Biochemist: What surface of the target does the binder cover?

Structural biologist: Mainly the C-terminal helix and a nearby loop of a DUF1508 domain-containing protein from Candidatus Yanofskybacteria. All structures and effects here are predicted, and none is measured.

Biochemist: The target sequence is MKKILNVKTKYGSFNCIFESEKDIGGYSVEAKNVQGAVSWGKNINEAKRMIVEAVEGAIEAKAIFRIQ

The starting antibody Fv, numbered sequentially along each chain, is VH: EVKLVESGGGLVKLGGSLKLSCAASGFTFSNFLMSWVRQTPEKRLELVAAITSKSGSTYYPDTVKGLFTISRDNAKNTLYLQMSRLKSEDTALYYCTRLQVLPRGGVYFDYWGQGTSVTVSS VL: DIVLTQSTSSLSASLGDRVTITCRASQDISDDLSWYQQRPDGTVKLLIYYASYLASGVPSRFSGSGSGTDYSLTITNLEQEDIATYFCQQIDYNSPMTFGGGTKLEIK

Computed backbone of the complex, before any changes:
Amino acid sequence: MKKILNVKTKYGSFNCIFESEKDIGGYSVEAKNVQGAVSWGKNINEAKRMIVEAVEGAIEAKAIFRIQ
Amino acid sequence: EVKLVESGGGLVKLGGSLKLSCAASGFTFSNFLMSWVRQTPEKRLELVAAITSKSGSTYYPDTVKGLFTISRDNAKNTLYLQMSRLKSEDTALYYCTRLQVLPRGGVYFDYWGQGTSVTVSS
Amino acid sequence: DIVLTQSTSSLSASLGDRVTITCRASQDISDDLSWYQQRPDGTVKLLIYYASYLASGVPSRFSGSGSGTDYSLTITNLEQEDIATYFCQQIDYNSPMTFGGGTKLEIK
Repeated sequence: MKKILNVKTKYGSFNCIFESEKDIGGYSVEAKNVQGAVSWGKNINEAKRMIVEAVEGAIEAKAIFRIQ
Repeated sequence: EVKLVESGGGLVKLGGSLKLSCAASGFTFSNFLMSWVRQTPEKRLELVAAITSKSGSTYYPDTVKGLFTISRDNAKNTLYLQMSRLKSEDTALYYCTRLQVLPRGGVYFDYWGQGTSVTVSS
Repeated sequence: DIVLTQSTSSLSASLGDRVTITCRASQDISDDLSWYQQRPDGTVKLLIYYASYLASGVPSRFSGSGSGTDYSLTITNLEQEDIATYFCQQIDYNSPMTFGGGTKLEIK
């Protein structure tokens, strides 16, 4: 049901929790230790690509917030 | 190899508008945060706008908030700054810059263009 | 806001000299300080980040040091191409990013 995979991004590697979705199919995914980094994909490979974007987006948003 | 080329500067009347462009090459533009830094006639440097790699977030200091708009077109490798209601204190050399973000939280400007000059006259 | 003070606005030195440029922050900035070189033609280049880390492609005669509120850029074996204005820059929690006023280095 749940899988933990290490996912590489341009900001480093992150452990991500993948869980199959019963009703809609595909996988929900959440990056550990990156607040707000969640996504979904129709298969594991798409979920990996989507969580990379979510992780990178969350890190960049935090950097912009810190400039303030 | 990394190259940032600003354009669109010039002489503009008080209260006028101007749009700056920055053509990027030598790197994957869509992977980087970008910003505009200006240098005043007194030689002081100021960050005036920043944008995330996918345009998800932007920053403006209070001095230009509501007046300047940063944007990017990742398909064209181009960064923009739309300036409105220009004041004499907006006279400066405007640099396009690339930002780096460190895991420790540091943010710094690792590459700069040559700058484009903006002069606001009455 | 955090004020960065570069107390020396202009500095003269000879080729081969060792020079030190200082930057003082109005409060502790936890080493979140960078140094930039602006050459006379207006080109700008990152030298040092996180107080002491040398940026890619920067000669080892450049070094950064300091902590808390007091930071320094040191140039050894001064060369003609080092004629420039040097700026410090900080980023700290809950404060706007700011630059120092600059220190112009001339060769006499």

Does heavy-chain Y59->W, at a residue resting on target I67 and Q68, make the binder less sticky?

Structural biologist: Yes, less sticky by prediction. No reliable pose emerges, so I can only suspect that the larger ring fits poorly.

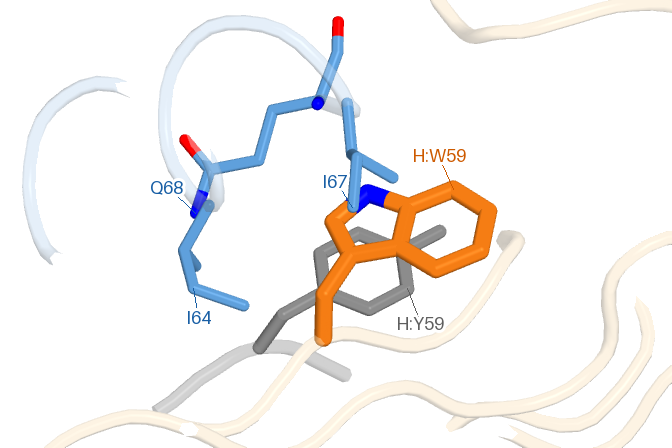
Heavy-chain Y59->W beside target I64, I67 and Q68, with the old side chain gray, the new orange and target residues blue. Throughout, dashed lines are the polar contacts of just the one model drawn; the description keeps to bonds found in a majority of the models.

Biochemist: Take heavy-chain T52->I, S57->L and R104->T with light-chain D32->E. T52 touches target E60 and I64, S57 touches I64, and target R66 hydrogen-bonds to R104's backbone and pairs with D32. Stronger or weaker?

Structural biologist: Stronger in the model, making this the current lead. Those contacts persist, L57 adds target A61, and heavy-chain K54 no longer crowds the like-charged target K10. Hydrophobic cover around I64 may help, though no substitution is isolated.

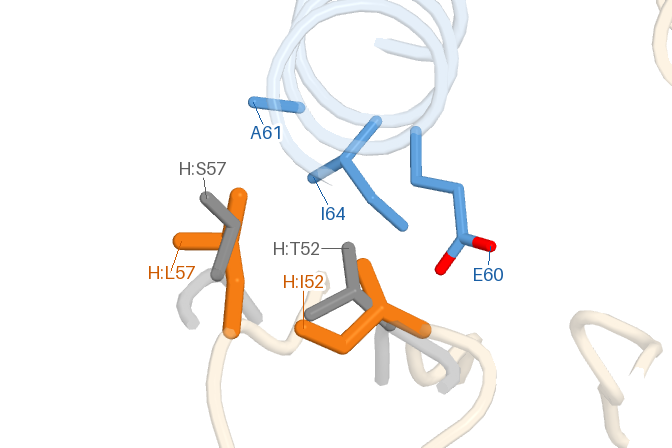
Heavy-chain T52->I and S57->L with target E60, A61 and I64.

Biochemist: Heavy-chain L33 lies against target E60 and I64, and L57 against A61 and I64; light-chain S95 skims the helix end. Do L33->I, L57->F and S95->A reduce affinity?

Structural biologist: Yes, predicted affinity falls sharply. The pose is uncertain, but reshaping both leucines may spoil the fit around I64.

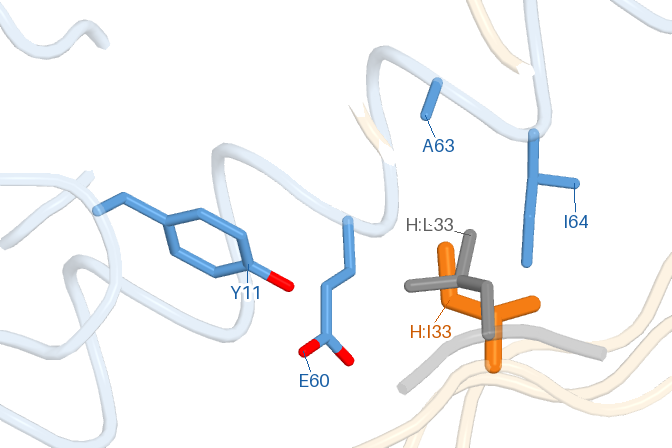
Heavy-chain L33->I with target Y11, E60, A63 and I64.

Biochemist: Heavy-chain N31 touches target K10 and hydrogen-bonds to it through the backbone. What would you expect from N31->D?

Structural biologist: Probably nothing; computed binding is about equal, so the current lead stays. Aspartate keeps the same contacts without forming a salt bridge.

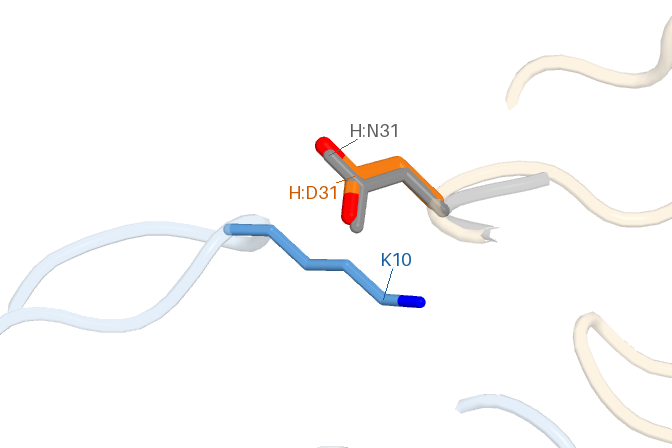
Heavy-chain N31->D beside target K10.

Biochemist: Heavy-chain V107 sits against target A63 and I67. Is V107->Y worth it?

Structural biologist: Probably, yes. A gain is predicted, and this becomes the current lead. Y107 covers R66 and I67, and heavy-chain V101 gains target Y11. The broad ring plausibly outweighs the loss of heavy-chain G105's backbone bond to R66 and light-chain I91's packing.

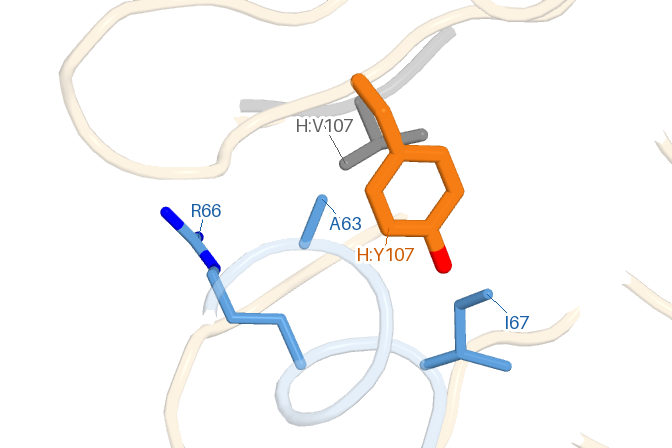
Heavy-chain V107->Y with target A63, R66 and I67.

Biochemist: Now heavy-chain Y59->L, V101->I and Y107->F with light-chain Y93->E. Y59 contacts target I67 and Q68, V101 contacts Y11 and A63, Y107 contacts R66 and I67, and Y93 contacts R66. Keep, cut or indifferent?

Structural biologist: Cut; modelled binding is far worse. With no dependable pose, the damage cannot be assigned, though removing aromatic rings is one candidate.

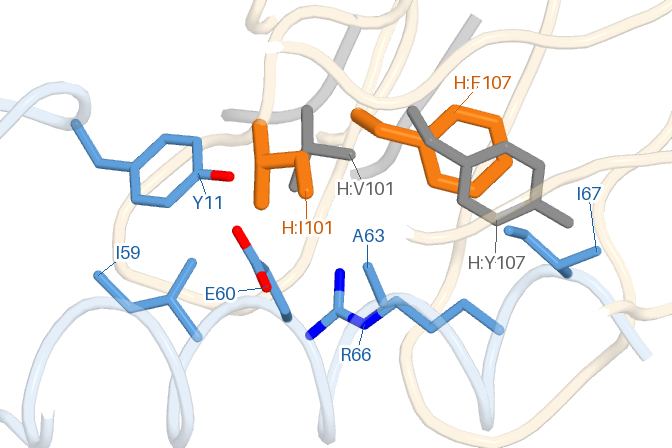
Heavy-chain V101->I and Y107->F with target Y11, A63, R66 and I67.

Biochemist: Another mutant combines heavy-chain Y59->L and V101->S, at those same sites, with light-chain S95->G and P96->L. S95 brushes target R66 and Q68, and P96 rests on Q68. Less sticky?

Structural biologist: Yes, much less, the prediction says, and the pose is unresolved. Serine may leave a hydrophobic spot unfilled, and losing proline may loosen the light-chain loop.

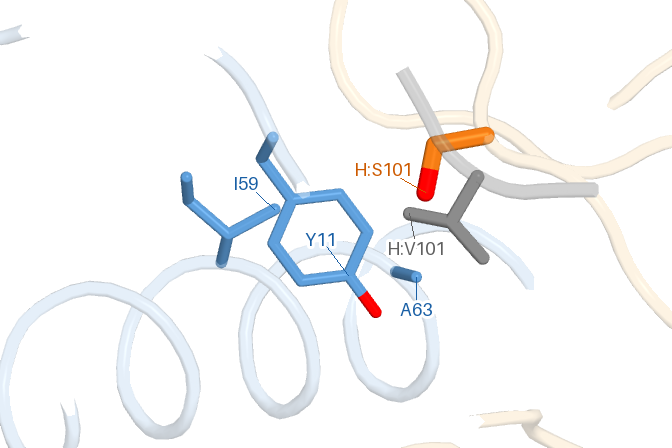
Heavy-chain V101->S, laid onto the earlier design's pose, with target Y11, I59 and A63.

Biochemist: And heavy-chain V101->Y alone, against target Y11 and A63: stronger or weaker?

Structural biologist: Far weaker by prediction, with no trustworthy pose. Every mutant replacing V101 fares badly, suggesting a snug site, though only tyrosine is tested alone.

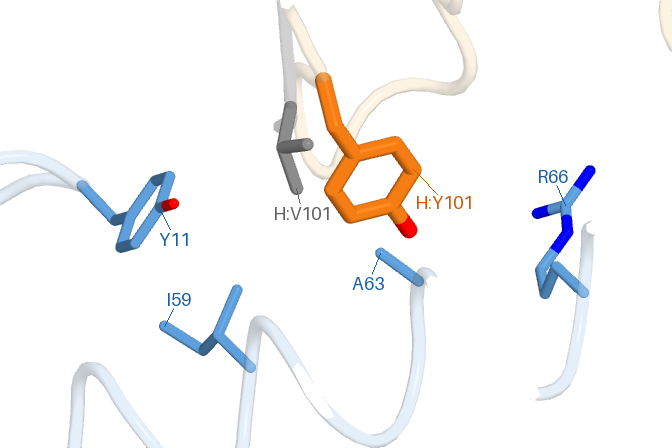
Heavy-chain V101->Y with target Y11, I59, A63 and R66.

Biochemist: Consider heavy-chain N31->D and S55->G with light-chain I91->Q. N31 meets target K10, S55 has no lasting contact, and I91's backbone bonds to target R66. Is affinity reduced?

Structural biologist: No, predicted affinity rises, and this is now the current lead. Q91 adds a side-chain hydrogen bond to R66, and heavy-chain Y59 gains target I64, while heavy-chain T104 loses its R66 bond. D31 and G55 bring no new contacts. Since N31->D was neutral earlier, glutamine is the likeliest contributor, but G55 could matter too.

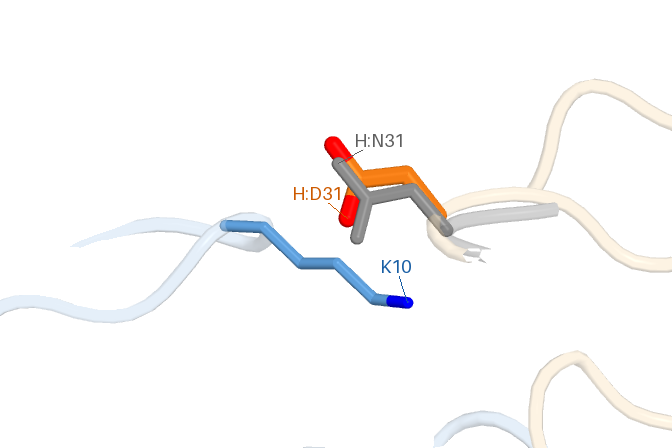
Heavy-chain N31->D next to target K10.

Biochemist: What would you expect from heavy-chain D31->N, at target K10, with light-chain D31->N and Q91->T? Light-chain D31 has no steady partner, while Q91 bonds to target R66.

Structural biologist: Probably much weaker binding. In the model, T91 retains only the backbone bond, and heavy-chain N31 stops packing against K10. Heavy-chain Y107 leaves R66 and light-chain M97 loses its backbone bond to target I67, although light-chain Y93 gains K62. I infer a looser grip on the helix end.

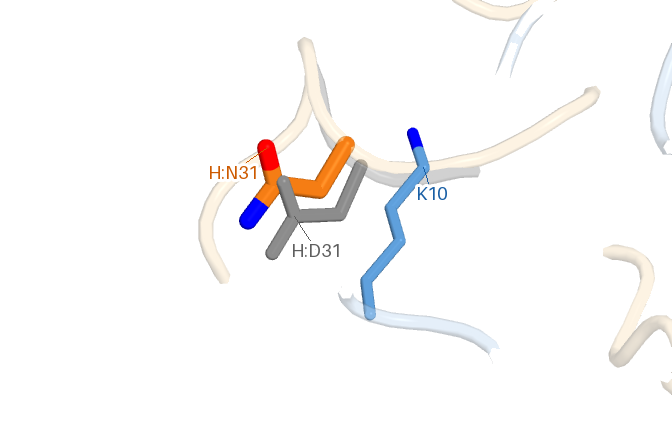
Heavy-chain D31->N beside target K10.

Biochemist: Are heavy-chain D31->N, F32->S, L57->V and P103->R worth it? D31 contacts target K10, F32 grazes it, L57 covers A61 and I64, and P103 skims Y11, I59 and K62.

Structural biologist: Probably not; binding is predicted to fall. R103 reaches target F14 and the backbone of S13, but V57 loses A61, S32 loses K10 and heavy-chain Y59 leaves I64. The new contacts apparently cannot make up for thinner helix coverage.

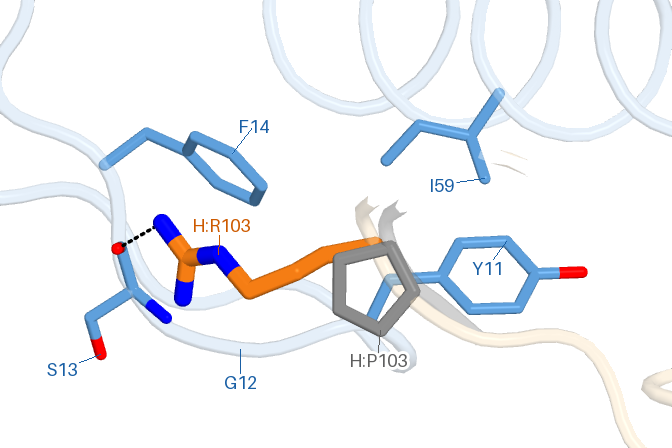
Heavy-chain P103->R with target Y11, G12, S13, F14 and I59.

Biochemist: Give me a call on heavy-chain L33->I and L57->F with light-chain S95->T and P96->S. Both leucines flank target I64, S95 grazes the helix end, and P96 touches Q68.

Structural biologist: Cut; computed binding drops steeply. I33 keeps its partners and S96 hydrogen-bonds to Q68's backbone, but F57 misses target A61 and heavy-chain Y59 loses I64. Both mutants with this pair of heavy-chain substitutions do badly, hinting that shape matters beyond hydrophobicity.

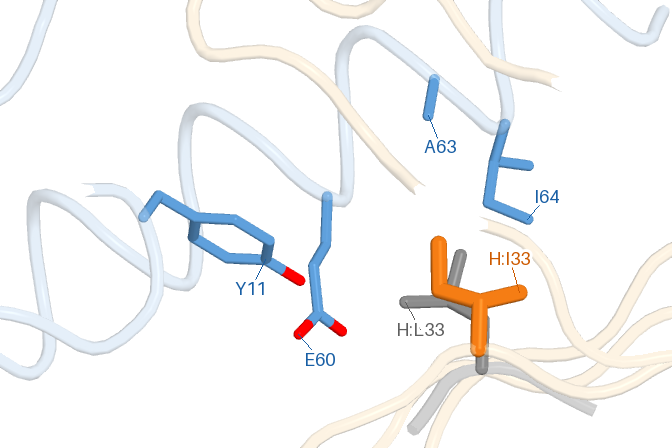
Heavy-chain L33->I among target Y11, E60, A63 and I64.

Biochemist: Try heavy-chain D31->E and S53->T with light-chain Y93->L and S95->R. D31 meets target K10, S53 hydrogen-bonds to K10 and E60, Y93 lies on R66, and S95 skims the helix end. Less sticky?

Structural biologist: Yes, as modelled. E31 keeps only its backbone bond, and T53 holds and packs against E60 but loses K10. The light-chain contacts look unchanged. A weaker hold on K10 may be responsible.

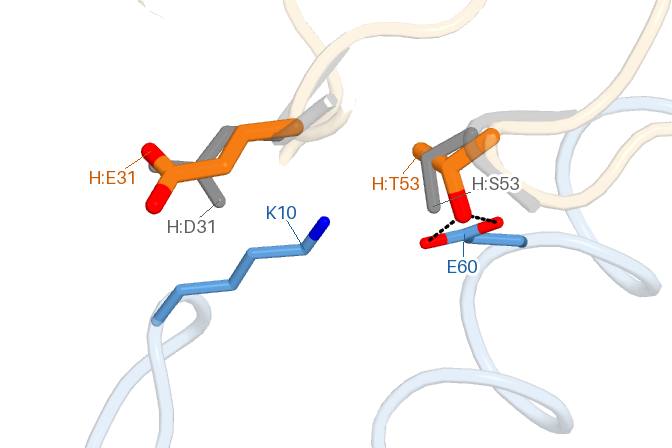
Heavy-chain S53->T and D31->E with target K10 and E60.

Biochemist: Heavy-chain I52, L57 and Y59 surround target I64, and Y107 covers R66 and I67. With I52->R, L57->M, Y59->H and Y107->D, stronger or weaker?

Structural biologist: Far weaker in the prediction, with no credible pose. Placing charges against this largely hydrophobic face is probably costly.

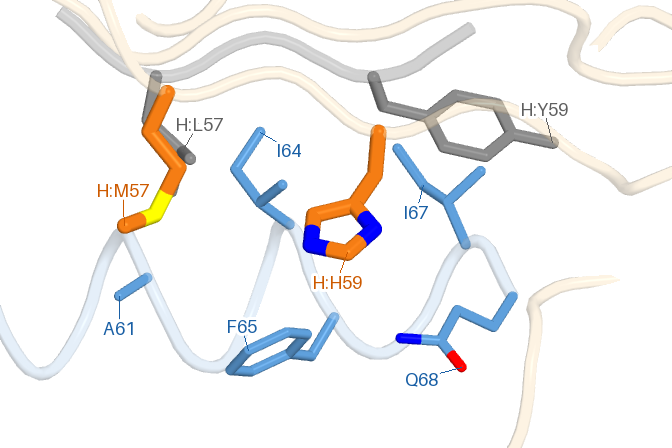
Heavy-chain Y59->H and L57->M with target A61, I64, F65, I67 and Q68.

Biochemist: Do heavy-chain T104->S and light-chain Q91->T and D92->G reduce affinity? Q91 bonds to target R66, D92 grazes it, and T104 grazes both K62 and R66.

Structural biologist: Yes, a reduction is predicted. T91 packs against R66 but lacks glutamine's side-chain bond. Light-chain G92 and heavy-chain G105 gain backbone bonds to R66, and some packing appears elsewhere, yet heavy-chain L47 and Y59 leave target I67 and D31 stops packing on K10. Those losses presumably dominate.

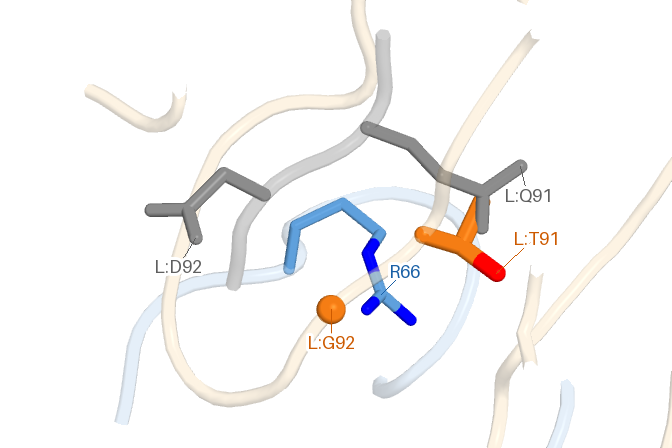
Light-chain Q91->T and D92->G with target R66.

Biochemist: Which design is best overall?

Structural biologist: The current lead, carrying heavy-chain N31->D, T52->I, S55->G, S57->L, R104->T and V107->Y with light-chain D32->E and I91->Q. Its predicted binding is far better than the start's, with moderate confidence in the interface.

Its sequence is VH: EVKLVESGGGLVKLGGSLKLSCAASGFTFSDFLMSWVRQTPEKRLELVAAIISKGGLTYYPDTVKGLFTISRDNAKNTLYLQMSRLKSEDTALYYCTRLQVLPTGGYYFDYWGQGTSVTVSS VL: DIVLTQSTSSLSASLGDRVTITCRASQDISDELSWYQQRPDGTVKLLIYYASYLASGVPSRFSGSGSGTDYSLTITNLEQEDIATYFCQQQDYNSPMTFGGGTKLEIK

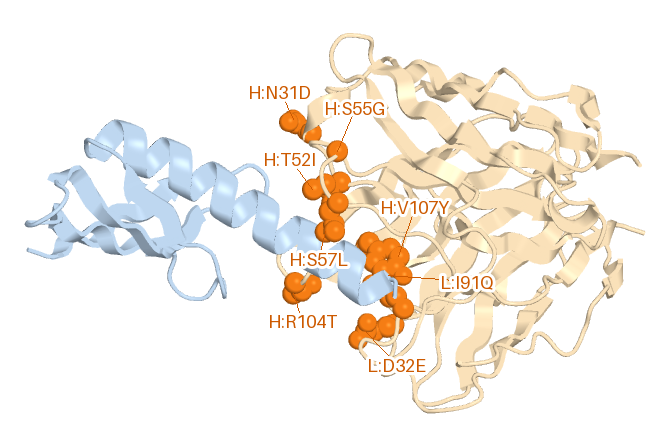
The final complex, with target pale blue, binder pale orange and side chains differing from the start as orange spheres.

Biochemist: So what does this target want from a binder?

Structural biologist: The predictions favor hydrophobic cover around target I64 from heavy-chain L33, I52, L57 and Y59, with compact V101 against target Y11 and A63. Target R66 suits a mixed setting: rings from heavy-chain Y107 and light-chain Y93, an acid from light-chain E32 and a hydrogen bond from light-chain Q91. Heavy-chain S53 bridges target K10 and E60, and light-chain P96 and M97 hold the helix end.

They disfavor larger rings at heavy-chain 59 and 101. Less certainly, since these substitutions come in groups, they argue against charges at heavy-chain 52 and 107, reshaping heavy-chain L33 and L57, and threonine at light-chain 91.